# Tuning a nanobody against a halobacterial output domain-containing protein

Target, a bacterial protein annotated as halobacterial output domain-containing (possibly a single domain of it): MSEIQTYRVHARDDDRSHGHAVDASSFEEAAIAFVEMWRPPVDADNEVSVIVRETESGVELCYRIDLDGGDAMPCQ

Starting nanobody, numbered sequentially along its chain: QVQLQESGGGLVQAGGSLRLSCAASGNINSNTVMGWYRQAPGKEREFVAGIFRSITSYADSVKGRFTISRDNAKNTVYLQMNSLKPEDTAVYYCAARSYLSREDYWGQGTQVTVSS

The two are predicted to dock like this:
């Protein structure tokens, strides 16, 4: 059973103060939920990168989300 | 296709409560955000609350007063509205939206009027 954690998510091209809190069961779920709920602008390749910070641990991960395929991949 | 039907709107005194319901029909994919938006006369439609699976979000103006919830067995989303203010007066719309699927469905709206 996955535990719910609080994440803060913001678009990589945006100020982190414009991010949103998301309660989710994983970093990836938090990233997808952020994109679906707040709809950040995409780049020329129809992709958006988001930074996901787990509040309790302070760990940050980056995900690139492709709106054409719907896939979330780690940033490079 | 998804069809959305709102209910529960009406006239209420300031400080009162209402519960809106949105019954959905059709197939709703796992990336769909169910939500409530509102539009007062002469103003733009604004986000009120959304739910994605178990994840919720609220506009700052309603945090602590409104609660969104979901009954998956009934395919229905609710908006519990407490401590209502005249500024909450609007037509409330249910929406089923997916950014990743490029699909947006809207209900026809239900009027909420809060008298002082």
């Amino acid at each position: 059973m996955s535990e719910i954690q609080t994440y803060r998510v913001h678009a990589r091209d945006d100020d982190r103060s414009h991010g949103h809190a998301v309660d989710a069961s994983s970093f990836e779920e938090a990233a997808i939920a952020f994109v679906e709920m707040w709809r950040p602008p995409v780049d020329a390749d129809n992709e958006v990168s988001v930074i996901v910070r787990e509040t309790e641990s302070g760990v940050e991960l980056c995900y690139r989300i492709d709106l054409d395929g719907g896939d979330a991949m780690p940033c490079q | 296709q998804v069809q959305l039907q709102e209910s529960g709107g009406g006239l209420v005194q300031a400080g009162g409560s209402l519960r809106l319901s949105c019954a959905a029909s059709g197939n709703i994919n796992s990336n769909t955000v169910m939500g409530w938006y509102r539009q007062a006369p002469g103003k733009e439609r604004e986000f009120v609350a959304g739910i994605f699976r178990s994840i919720t979000s609220y506009a700052d103006s309603v945090k602590g007063r409104f609660t969104i919830s979901r009954d998956n067995a009934k395919n229905t989303v609710y908006l519990q509205m407490n401590s209502l203010k005249p500024e909450d007066t609007a037509v409330y719309y249910c929406a089923a939206r997916s950014y990743l699927s490029r699909e947006d469905y809207w209900g026809q709206g239900t009027q909420v009027t809060v008298s002082s």

All structures here were computed, and every verdict on binding was drawn from those models rather than from experiment.

## The target helix and the loops facing it

The first mutant carried F52H in the binder's CDR2, where the phenylalanine lay against I32, A33, E36 and M37 of a target helix. When F52H was applied, binding was predicted to go down. The model could not place the mutant reliably, so a smaller, more polar ring probably suited this largely greasy surface less well. The starting design remained the template, the best design so far.

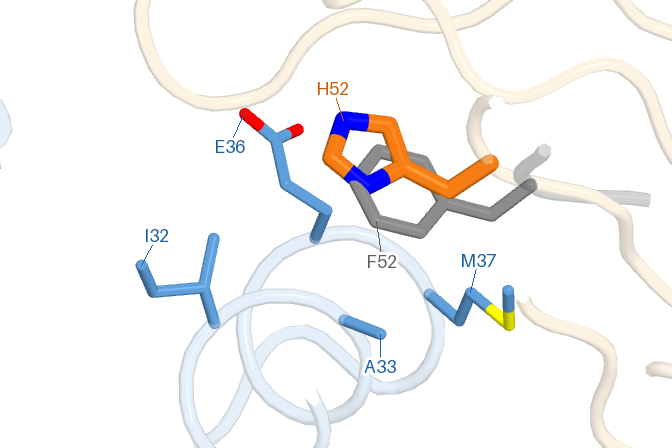
F52H beside target I32, A33, E36 and M37, with the old side chain in gray, the new one in orange and target residues in blue. These views use one predicted model apiece and draw its polar contacts as dashes; some don't hold up in repeat predictions, and the text doesn't count them.

Y99F+D104A altered CDR3. Binder Y99 touched target V35, E36, R39 and L67 and hydrogen-bonded to the target's P40 backbone, while binder D104 formed a salt bridge with R39. With this pair, predicted binding weakened sharply, and no dependable complex emerged. A hydroxyl and a charge had gone together, so neither could be blamed alone.

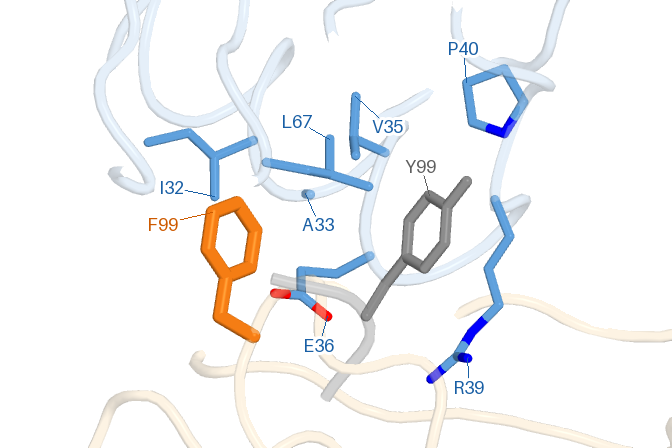
Y99F, laid onto the template's pose, near target V35, E36, R39, P40 and L67.

N31K replaced a CDR1 residue that only grazed target I32 and E36. Under N31K, the computed affinity moved downward. The binding geometry became uncertain, and the old residue's faint contacts did not explain why.

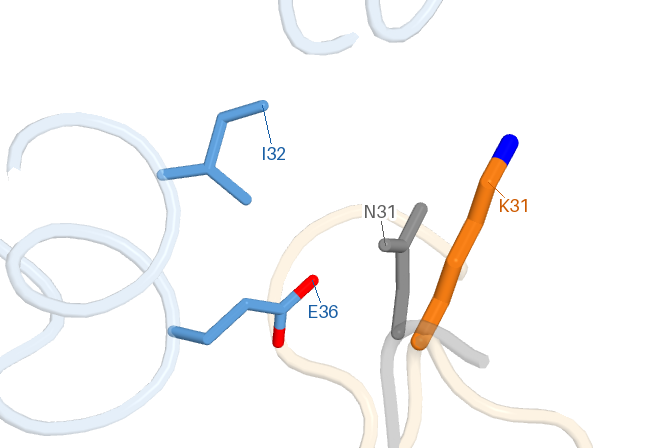
N31K, laid onto the template's pose, beside target I32 and E36.

S57R lengthened a CDR2 side chain that rested on target M37 and W38. Set against the template, the S57R mutant was a stronger binder in the model. Arginine kept those contacts and added a hydrogen bond to the M37 backbone. Its long stem and polar tip probably suited a spot offering both nonpolar surface and a backbone acceptor. This mutant became the template.

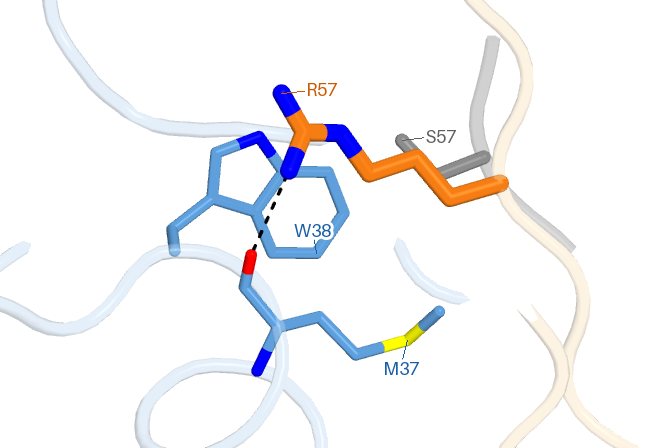
S57R beside target M37 and W38.

## Around target E36 and E29

S98D+R102K changed CDR3 residues that hydrogen-bonded to target E36 and N46, respectively. This binder was predicted to underperform the template badly. It had no trustworthy pose. Aspartate may have been repelled by E36, though the lysine's share was unknown.

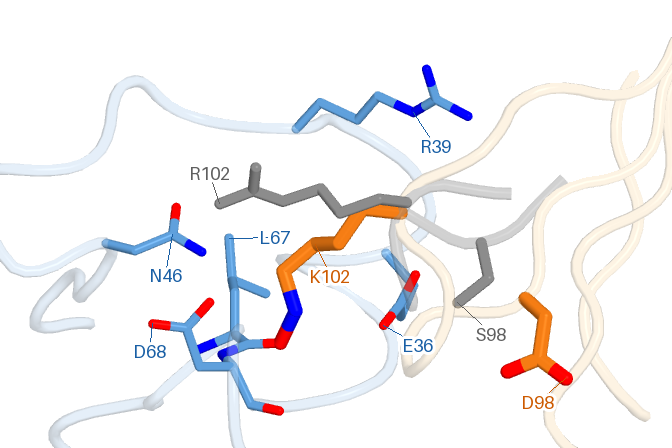
S98D+R102K with target E36, R39, N46, L67 and D68.

S98R+L100P revisited binder S98, the partner of target E36, along with binder L100, which touched target E36, L67 and G70 and bonded to E36 through its backbone. If both were introduced, binding was expected to fall. The arginine found no stable partner, the proline lay against target D68, and binder Y99 traded its hold on target V35, E36 and R39 for backbone bonds at D66 and G70. Proline lacks a backbone NH and restricts loop shape, which may have contributed to the shift.

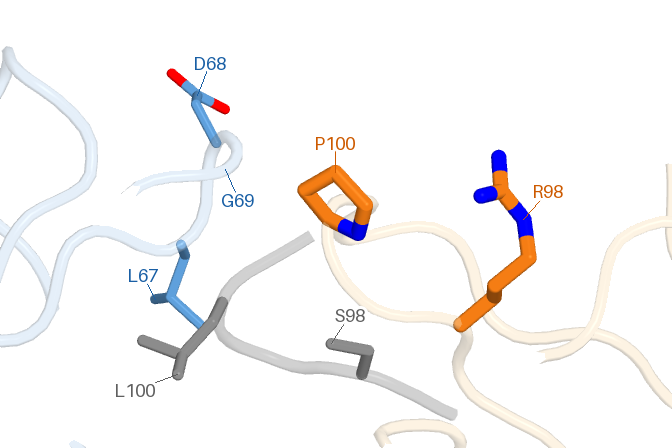
S98R+L100P near target L67, D68 and G69, with the old binder laid onto the new pose.

V33N+R53Q replaced a CDR1 valine lying on target E36 and M37 and a CDR2 arginine paired with target E29. With these substitutions, modelled binding weakened greatly. The nanobody could not be positioned with confidence, plausibly because it had given up both nonpolar contact and a salt bridge.

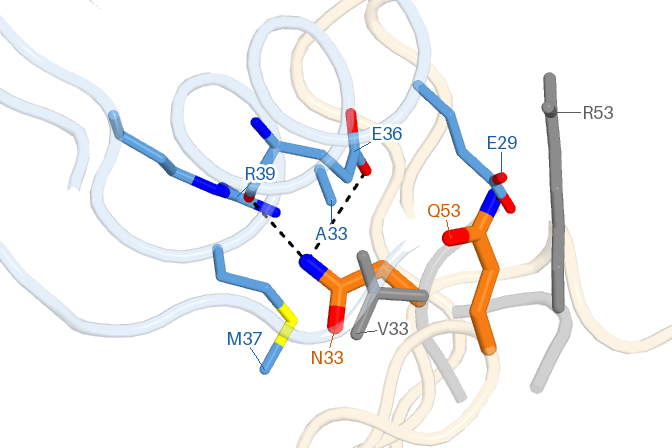
V33N+R53Q with target E29, A33, E36, M37 and R39.

I55V+R57M altered CDR2, where I55 touched target V22, A24, E29 and A33 and R57 held target M37 and W38. Under this pair, predicted affinity declined. Valine kept the same neighbors, but methionine lost W38 and the backbone bond to M37. Binder F52 also slipped off target E36 and M37, and a hydrogen bond from binder S54 replaced the R53 salt bridge to target E29. CDR2 as a whole seemed less well seated.

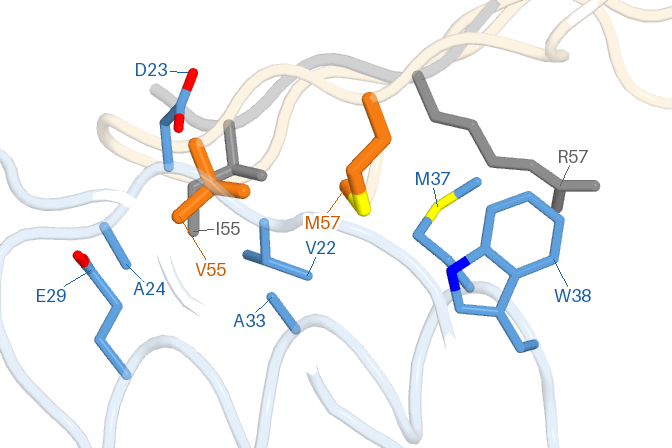
I55V+R57M with target V22, A24, E29, A33, M37 and W38.

## Around target M37 and R39

G50D+R97T changed binder G50, which scarcely reached target M37, and binder R97, which pressed against the equally positive target R39. Compared with the template, this mutant was modelled as a stronger binder. Threonine hydrogen-bonded to R39, aspartate remained marginal, and binder V33 lost touch with M37. Relief of charge repulsion was a plausible reason, although the substitutions were not separated. Both were carried forward.

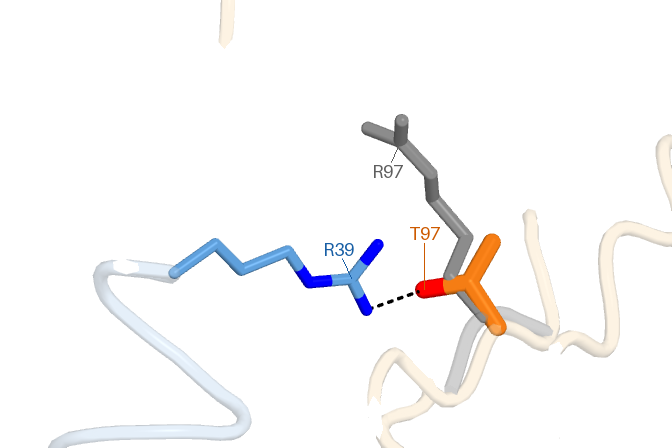
R97T beside target R39.

N31M+D50N involved two peripheral binder residues, which brushed target E36 and M37, respectively. The mutant fell far short of the template in the predictions. Methionine settled on target I32, asparagine still hardly met M37, and binder R57 no longer packed against M37. These modest changes did not readily account for so large a loss.

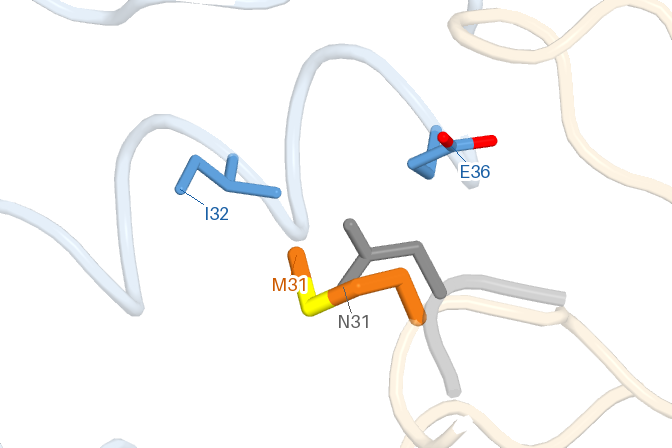
N31M beside target I32 and E36.

V33N was then tested alone, at a binder position that now rested only on target E36. When it was applied, computed binding went down. Asparagine merely skimmed target E36, M37 and R39, suggesting that it fitted less snugly than valine in this setting.

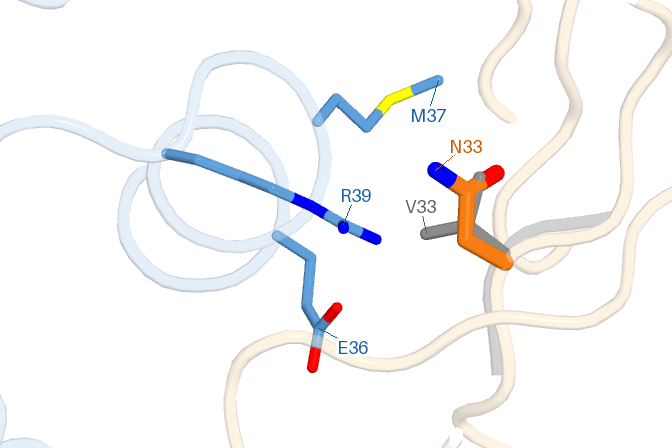
V33N beside target E36, M37 and R39.

R57Q+Y99I replaced the binder arginine on target M37 and W38 and the tyrosine spanning target V35, E36, R39, P40 and L67. With the pair, predicted binding weakened severely. No reliable arrangement was found, and the damage could not be assigned to either position.

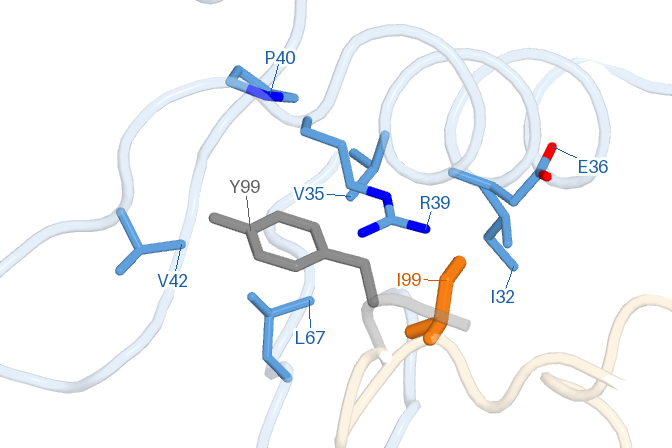
Y99I with target V35, E36, R39, P40 and L67.

V33N+Y99D combined the substitution facing target E36 with a different replacement for that same widely connected tyrosine. Under V33N+Y99D, the modelled affinity moved sharply upward, and this mutant became the template. N33 now packed against target E36, while D99 only grazed target L67. Binder I55 gained target A33 and binder L100 gained target I32. Binder S98 and L100 lost their hydrogen bonds to E36, and binder R102 left a salt bridge with target D68 and approached R39.

Because V33N alone had been unfavorable on the same template, the gain pointed to Y99D or its partnership with N33. The aspartate's own contacts did not explain it, so it may have acted by letting CDR3 settle differently.

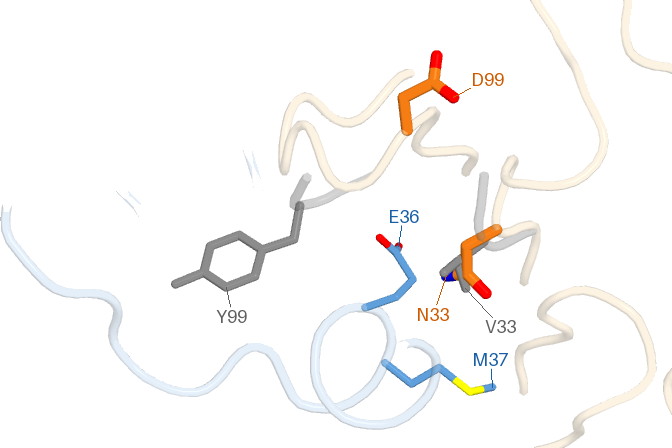
V33N+Y99D near target E36 and M37, with the old binder laid onto the new pose.

## The L67 patch and the interface edges

L100Y+R102S altered CDR3 again. Binder L100 lay on target I32, E36 and L67, while binder R102 touched target R39 and L67 and bonded to the P40 backbone. Against the template, this mutant was predicted to be a much weaker binder, and its placement was uncertain. Serine would have removed a like-charge encounter with R39 but probably could not reach the arginine's partners. The tyrosine's hydroxyl may also have been hard to accommodate.

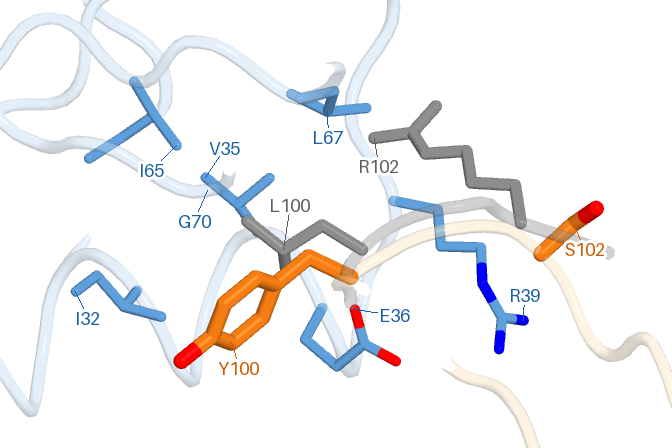
L100Y+R102S with target I32, V35, E36, R39, L67 and G70.

I55V+D104T changed the binder isoleucine covering target V22, A24, E29, A33 and M37 and the aspartate paired with target R39. In the models, it underperformed the template by a wide margin. Valine lost E29, and threonine hardly reached R39. As in the earlier I55V mutant, binder S54 bonded to E29 while the R53 salt bridge disappeared, hinting that the shorter side chain shifted CDR2.

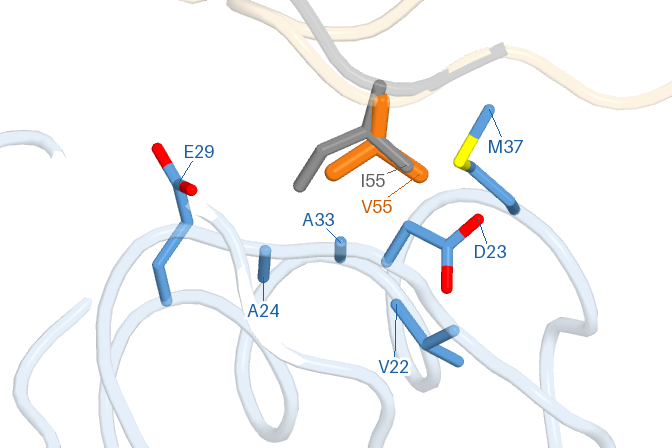
I55V beside target V22, A24, E29, A33 and M37.

D104T alone tested the binder's salt bridge to target R39. When it was introduced, binding was predicted to drop. Threonine hydrogen-bonded to R39, but a neutral partner was apparently a poorer match than a charged one. Binder L100 also left target I32 and regained its backbone bond to E36. The loss was smaller than with I55V+D104T, implying that the valine had added a cost of its own.

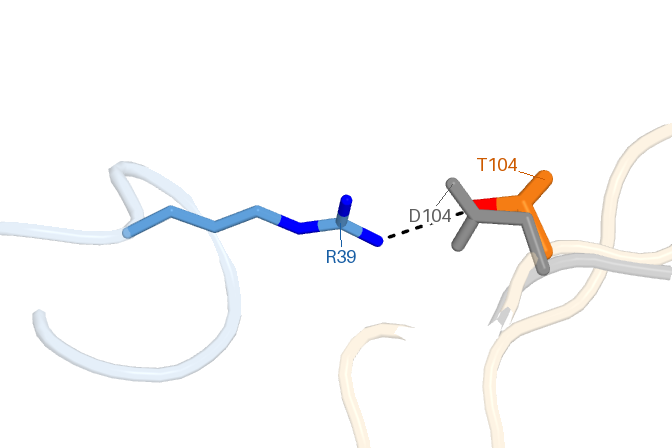
D104T beside target R39.

L100F enlarged the binder residue lying on target I32, E36 and L67. With L100F, predicted binding improved, and the substitution was kept. Phenylalanine retained those neighbors and reached target G70, probably covering the nonpolar patch more fully. This suggested that ring size alone had not undone L100Y+R102S.

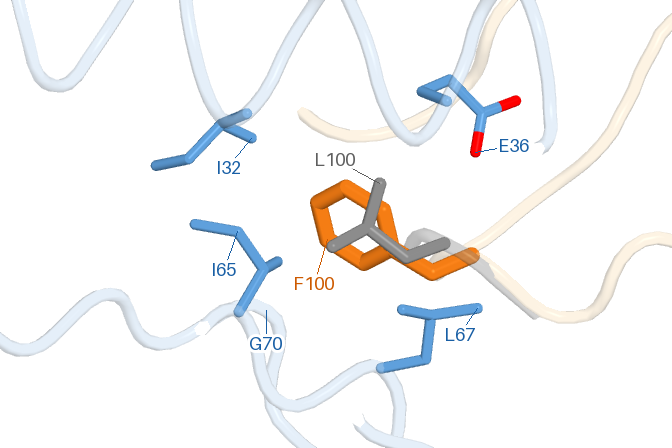
L100F with target I32, E36, I65, L67 and G70.

I55L rearranged the branching of the binder side chain on target V22, A24, E29, A33 and M37. Under I55L, the computed affinity moved steeply downward. Leucine lost V22 and M37, and a new hydrogen bond from binder N33 to target E36 did not compensate. Shape evidently mattered here, since leucine and isoleucine are equal in size.

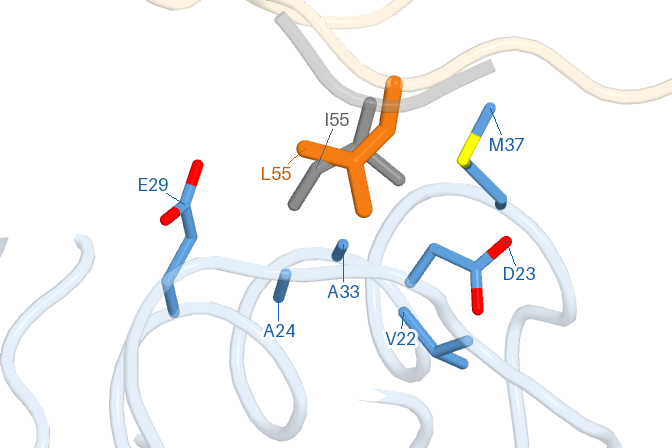
I55L beside target V22, A24, E29, A33 and M37.

## What the target wanted

The best design carried V33N+G50D+S57R+R97T+Y99D+L100F. It had a confidently modelled interface and was predicted to bind far better than the starting nanobody.

Its sequence: QVQLQESGGGLVQAGGSLRLSCAASGNINSNTNMGWYRQAPGKEREFVADIFRSITRYADSVKGRFTISRDNAKNTVYLQMNSLKPEDTAVYYCAATSDFSREDYWGQGTQVTVSS

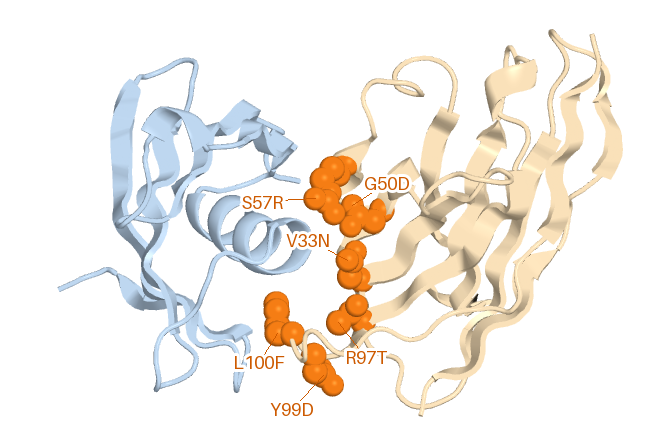
The whole final complex, with the target in pale blue, the binder in pale orange and the side chains that differ from the start as orange spheres.

The predictions favored well-fitted nonpolar side chains along the target helix and its neighbors. Binder F52 covered target I32, A33, E36 and M37, and binder F100 joined target I32 and E36 to L67 and G70. Binder position 55, reaching from target V22 to M37, preferred isoleucine to valine or leucine. Arginine at binder position 57 supplied both packing on target M37 and W38 and a backbone hydrogen bond.

Around target R39, the models favored an acid at binder position 104 and, alongside G50D, a small neutral residue at 97. Binder R102 persisted despite its like charge, packing on target R39 and L67 and bonding to the P40 backbone. Binder N33 was favored only in company with D99, so the two were best treated as a pair.

The predictions argued against a polar ring at binder position 52, reshaping 55 and neutralizing 104. Mutants that replaced binder N31, R53, S98 or R102, or put proline at 100, also fared worse, though mostly in pairs that left the cause open.